# Fitting a helical minibinder to Endonuclease I

Endonuclease I is a DNA-cleaving enzyme. The site considered here combines a helical surface, bearing both hydrophobic and charged side chains, with neighbouring loops.

Target sequence: MTTGRIDLMPLFKSKLEEKVWATLKREYPSVKYEPNKFKFIQPEIERTYIPDFKTGRSNIFLEAKGKLDLETRKKMIWFRDSNPTIRIIFLFQNPDNKITKRSKTTYAMWATDNGFEWLDFRKDWLNAYKQLCKK

The starting minibinder had 65 residues and met this site with two helices.

Starting sequence: SIEIQEANLRTSYRSIAKMLYKEFKEDYNGADGEEQKEEDIKQYKQQLADLKREFEQFMAAVRAQ

Predicted structure:
Amino acid sequence: MTTGRIDLMPLFKSKLEEKVWATLKREYPSVKYEPNKFKFIQPEIERTYIPDFKTGRSNIFLEAKGKLDLETRKKMIWFRDSNPTIRIIFLFQNPDNKITKRSKTTYAMWATDNGFEWLDFRKDWLNAYKQLCKK
Amino acid sequence: SIEIQEANLRTSYRSIAKMLYKEFKEDYNGADGEEQKEEDIKQYKQQLADLKREFEQFMAAVRAQ
């Protein structure tokens, strides 16, 4: 009963994901990391997108993000329109970060402008997440 | 259906094109001189060319189904 269960923790791609998992696991014991592969068409080859977390049976997925670069922003728009019934909620490490050096557009503004929901990791994001899932 | 997929691709293409233009204008208007502005124009043209190529490849794949 023992150390073997620790070996079943997911291998996270970032420290942010590890912190998010720790919180989600306490509240949602059945939380899954990288639970689904979704397909979309991108140049020459069908592409796969794997959201970070799922906590329930709905089509709601949580995506933890430290950086929101151009390739990611394009990918999410292609994904959004190919999968319109799937809700992606971004959990930004810092939603006030700018999308480019000279832009006034923040990660939060970009997400809202493009129809994505988002949360601020620096705040009480778990309670905000619960309220979003009720919608 | 193929018609729905084509419409979704056009919607995404328009959304990304609008995004690229807005980002270009913000970078260009904030640039620190003519060299930076020339670089911003070159980058925007490349990004738009990449987007057009991606869109054409997606449309071809959908139509080949």

All structures and binding outcomes described here were computed predictions, not measurements. Each step made one or more swaps in the baseline, the best design up to that point.

## The helical face and its flanking loops

The first step swapped binder Ile16 to Trp, which was predicted to be strongly deleterious. Isoleucine had nestled against target Lys74, Ile77 and Trp78, whereas the variant could not be placed reliably on the target. The large indole ring probably did not fit.

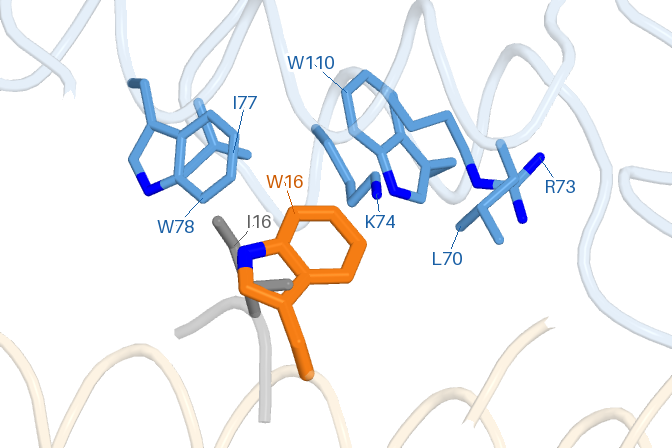
Ile16 to Trp, with the old side chain gray, the new one orange, and target residues including Lys74, Ile77 and Trp78 blue. In every panel, a dashed line is a polar contact in that particular model; a bond that most other predictions lack is treated as absent in the text.

Next came binder Asp27 to Leu with Phe58 to Lys, a pair predicted to strengthen binding. Leu27 gave up a hydrogen bond to target Thr100 but lay against Arg102, keeping its backbone bond there. Lys58 left target Pro43 and hydrogen-bonded to the backbone of Ile41. Either swap could have been responsible, and both entered the baseline.

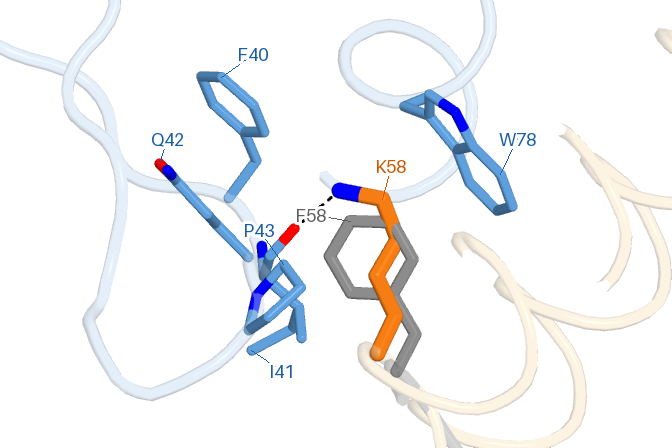
Phe58 to Lys beside target Ile41, Gln42, Pro43 and Trp78.

Changing Ser12 to Ala in the binder's first helix was predicted to weaken binding. Alanine still touched target Trp78 and Asp81, but lacked the hydroxyl that had bonded to Asp81 and the Ile77 backbone. Serine stayed.

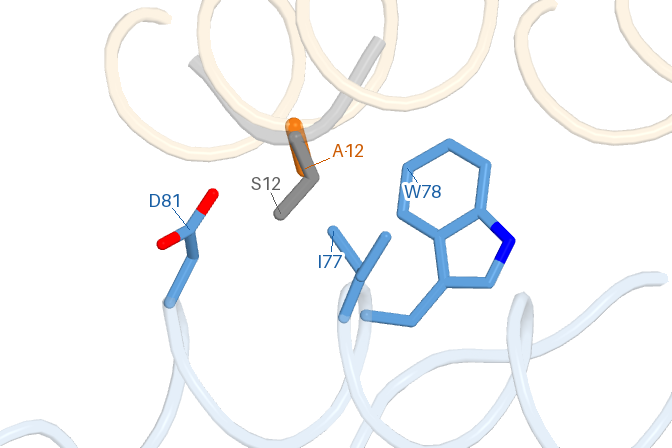
Ser12 to Ala near target Ile77, Trp78 and Asp81.

Binder Tyr13 to Phe with Gln57 to Phe was predicted to be neutral and was not kept. Either ring at position 13 only grazed target Trp78. Phe57 extended glutamine's contact with target Pro43 to Gln42 and Glu44, without evident benefit.

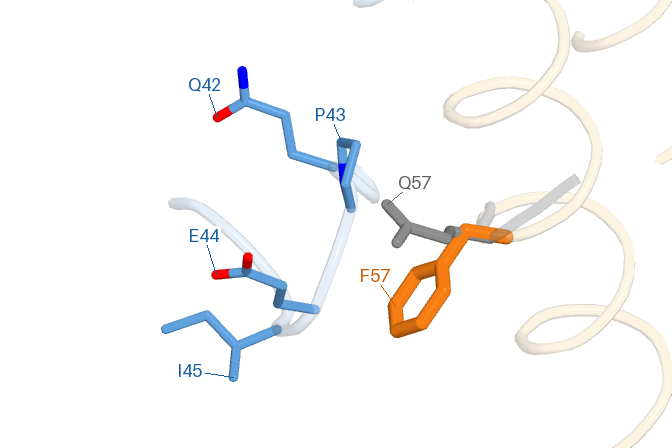
Gln57 to Phe alongside target Gln42, Pro43 and Glu44.

For binder Ser12 to Gly, the prediction was weaker binding. Glycine kept only the backbone hydrogen bond to target Asp81, and binder Leu20 came away from target Leu70. Glycine's flexibility may also have unsettled the helix.

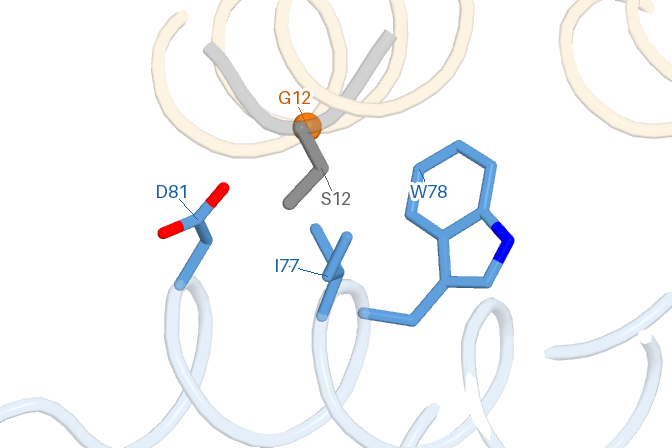
Ser12 to Gly with target Ile77, Trp78 and Asp81.

## Polar contacts around the core

Reversing a charge on the binder's first helix, Glu26 to Lys, was predicted to weaken binding greatly. Glutamate had hydrogen-bonded to target Ser103, Thr105 and the Lys104 backbone. With lysine, no dependable arrangement of the complex emerged. This loop probably needs a hydrogen-bond acceptor, and its Lys104 may repel another positive charge.

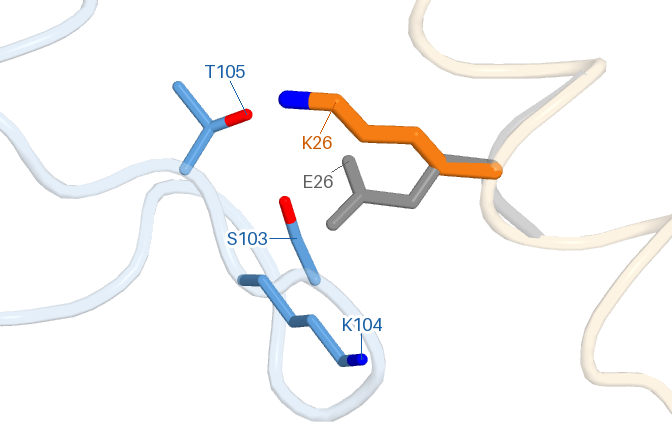
Glu26 to Lys, overlaid on the earlier design's pose, with target Ser103, Lys104 and Thr105.

On the binder's second helix, Glu54 to Leu was predicted to be highly deleterious. Glutamate had formed a salt bridge with target Lys74, despite the like charge of nearby Glu71. Leucine rested against target Trp78 instead, while binder Met19, Gln57 and Lys58 lost contacts. The salt bridge apparently outweighed the repulsion.

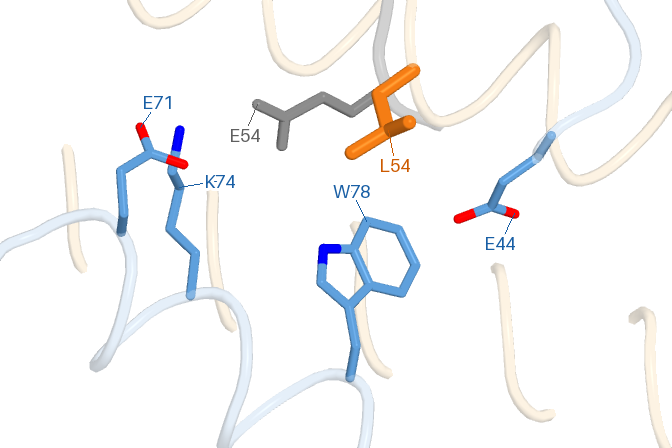
Glu54 to Leu among target Glu71, Lys74 and Trp78.

Together, binder Ser15 to Asn and Gly33 to Ser were predicted to be beneficial, and both were carried forward. Position 15 switched its hydrogen bond from target Arg80 to Asp81, while binder Asn8 and Ser12 lost backbone-mediated bonds with that aspartate. Loop position 33 had no lasting target contact, making Asn15 the likelier contributor, though neither swap was tested alone.

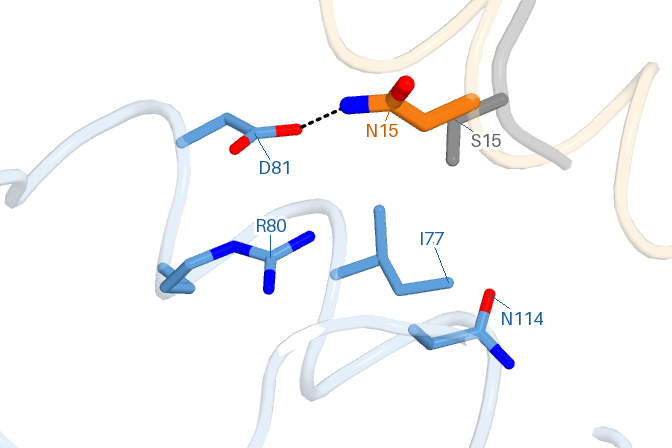
Ser15 to Asn near target Arg80 and Asp81.

Binder Glu26 to Gln left predicted binding about the same, so glutamate remained. The amide preserved the hydrogen bonds to target Ser103, Thr105 and the Lys104 backbone, suggesting that these mattered more than a negative charge.

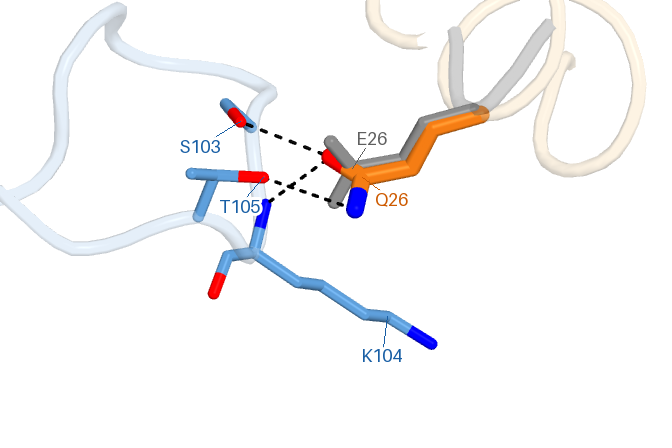
Glu26 to Gln beside target Ser103, Lys104 and Thr105.

Pairing binder Leu20 to Met with Glu23 to Gln was predicted to be deleterious. Methionine only brushed target Leu70, where leucine had packed, and glutamine reduced the salt bridge with target Arg73 to a hydrogen bond. Either loss could explain the result.

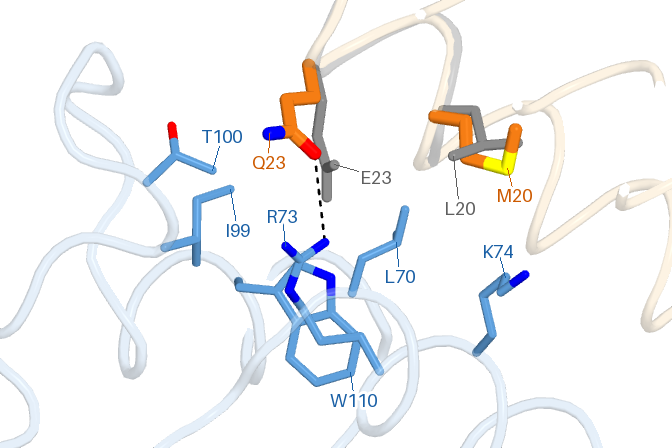
Leu20 to Met and Glu23 to Gln, with target Leu70, Arg73 and Ile99.

## Around the target's Trp78

The next step combined binder Ile16 to Leu with Leu27 to Phe, and predicted binding fell sharply. Leu16 still met target Lys74, Ile77 and Trp78, while Phe27 kept target Arg102 and added Thr100 and Ser103. These contacts did not explain the decline.

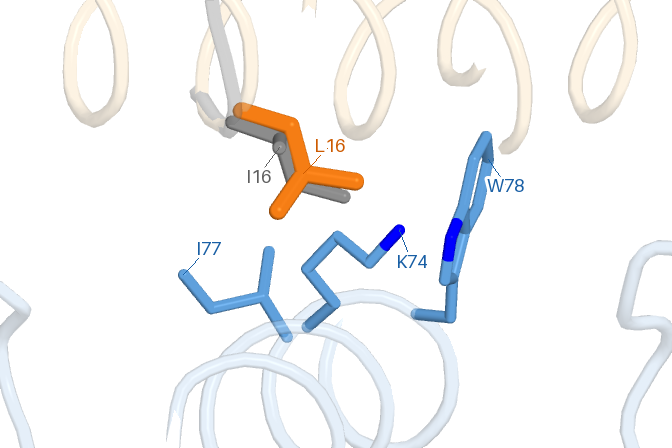
Ile16 to Leu against target Lys74, Ile77 and Trp78.

Shortening binder Glu54 to Asp was predicted to be strongly deleterious. Aspartate touched and hydrogen-bonded to target Trp78, but the Lys74 salt bridge disappeared, as it had with leucine. Binder Leu51 also lost contact with Trp78. Negative charge seemed insufficient without glutamate's reach.

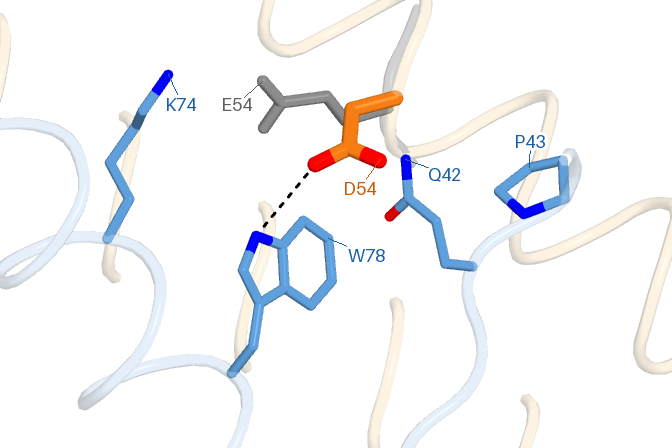
Glu54 to Asp with target Pro43, Lys74 and Trp78.

Binder Ser12 to Ala was then tried on the current baseline, where it was predicted to strengthen binding and was kept. As before, alanine lost the hydroxyl's hydrogen bonds while staying against target Trp78 and Asp81. Only binder Asn15 and Ser33 distinguished this background from the earlier one, so perhaps the Asn15 bond to Asp81 had made the hydroxyl dispensable.

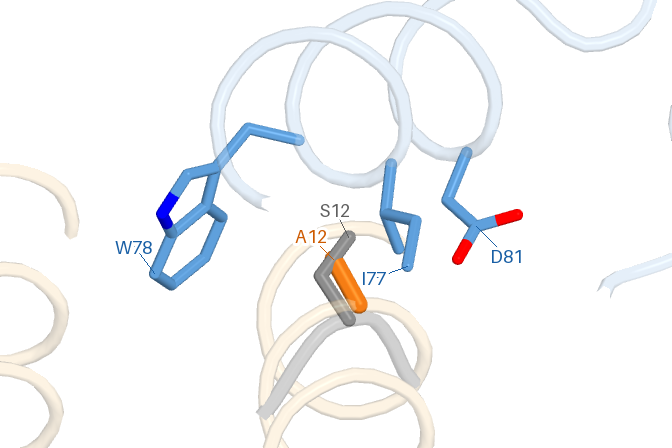
Ser12 to Ala beside target Ile77, Trp78 and Asp81.

Reverting binder Asn15 to Ser and Lys58 to Phe was predicted to weaken binding substantially. Ser15 lacked the bond to target Asp81, and binder Met19 slipped off target Arg73. Phe58 spread over target Ile41, Gln42, Pro43 and Trp78, whereas lysine had by now touched only Trp78. The result fit a role for Asn15 without isolating it.

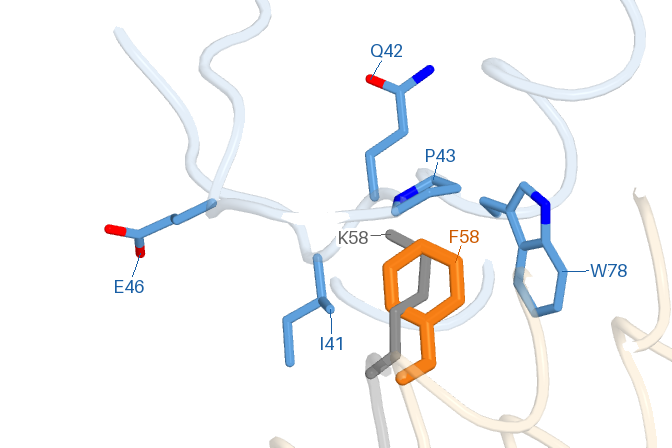
Lys58 to Phe near target Ile41, Gln42, Pro43 and Trp78.

Binder Asn8 to Thr with Lys58 to Asn was predicted to be very deleterious. Thr8 settled against target Asp81, which asparagine had only skimmed, and Asn58 traded target Trp78 for bonds to the Ile41 and Gln42 backbones. Binder Leu51 and Glu54 also lost their Trp78 contacts, a possible cause of the decline.

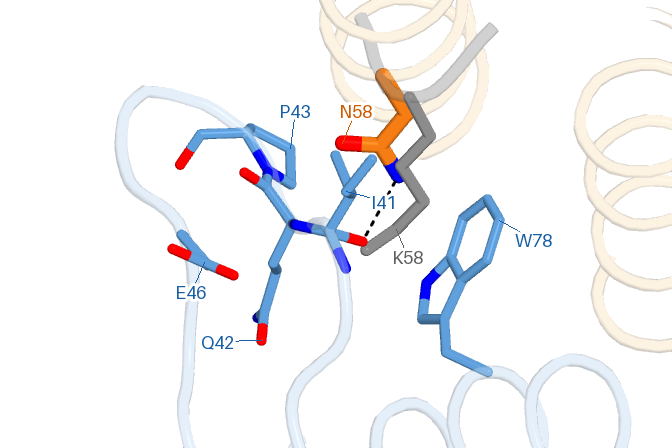
Lys58 to Asn with target Ile41, Gln42 and Trp78.

Enlarging binder Leu51 to Phe gave much weaker predicted binding. Both side chains leaned on target Trp78, and binder Glu54 no longer sat near the like-charged target Glu71, so the contacts offered no clear reason.

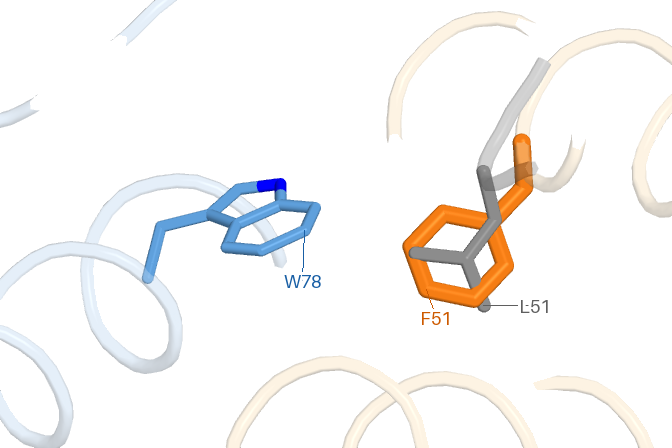
Leu51 to Phe beside target Trp78.

## Beside the target's Arg73 and Trp110

Swapping binder Met19 to His was predicted to be deleterious. Histidine stayed against target Trp110 but hydrogen-bonded to Arg73, where methionine had packed. Binder Glu23 lost its salt bridge with that arginine and bonded to target Thr100 and Ser103 instead, apparently a poor exchange.

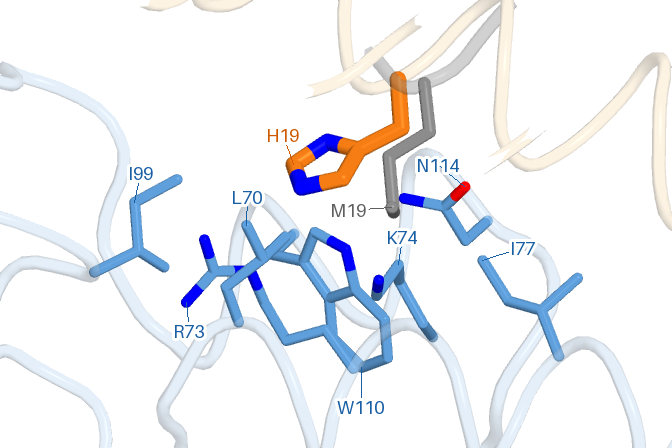
Met19 to His among target Arg73, Ile77 and Trp110.

## The interface as a whole

The best design carried Ser12 to Ala, Ser15 to Asn, Asp27 to Leu, Gly33 to Ser and Phe58 to Lys, and was predicted to bind far better than the start.

Final sequence: SIEIQEANLRTAYRNIAKMLYKEFKELYNGADSEEQKEEDIKQYKQQLADLKREFEQKMAAVRAQ

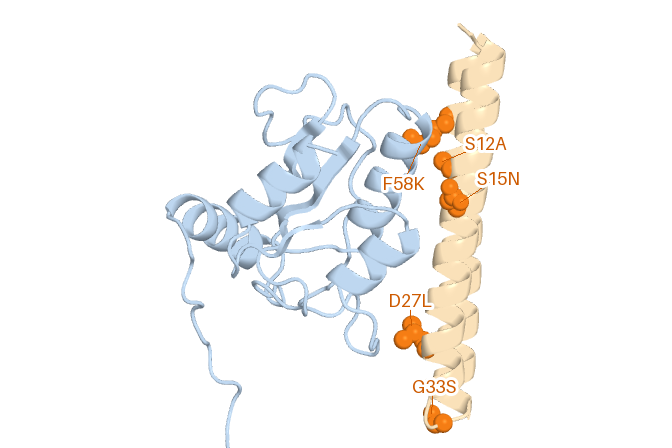
The final complex, with the target pale blue, the binder pale orange and side chains that differ from the start as orange spheres.

The predictions favored moderately sized hydrophobic side chains at the binder's centre: Ile16 and Leu51 against target Trp78, and Met19 against target Arg73 and Trp110. Aromatic replacements fared worse at each. Around them, they favored a glutamate at binder position 54, long enough to reach target Lys74, and a hydrogen-bond acceptor, Glu or Gln, at 26 for the target's Ser103 to Thr105 loop.

Paired swaps gave less direct support to binder Asn15 at target Asp81, Glu23 at Arg73, Leu27 at Arg102 and Lys58 at Trp78. Binder Ala12 was favored only once Asn15 and Ser33 were present. The predictions argued against glycine at 12, lysine at 26, and any swap that sacrificed the salt bridge to target Lys74.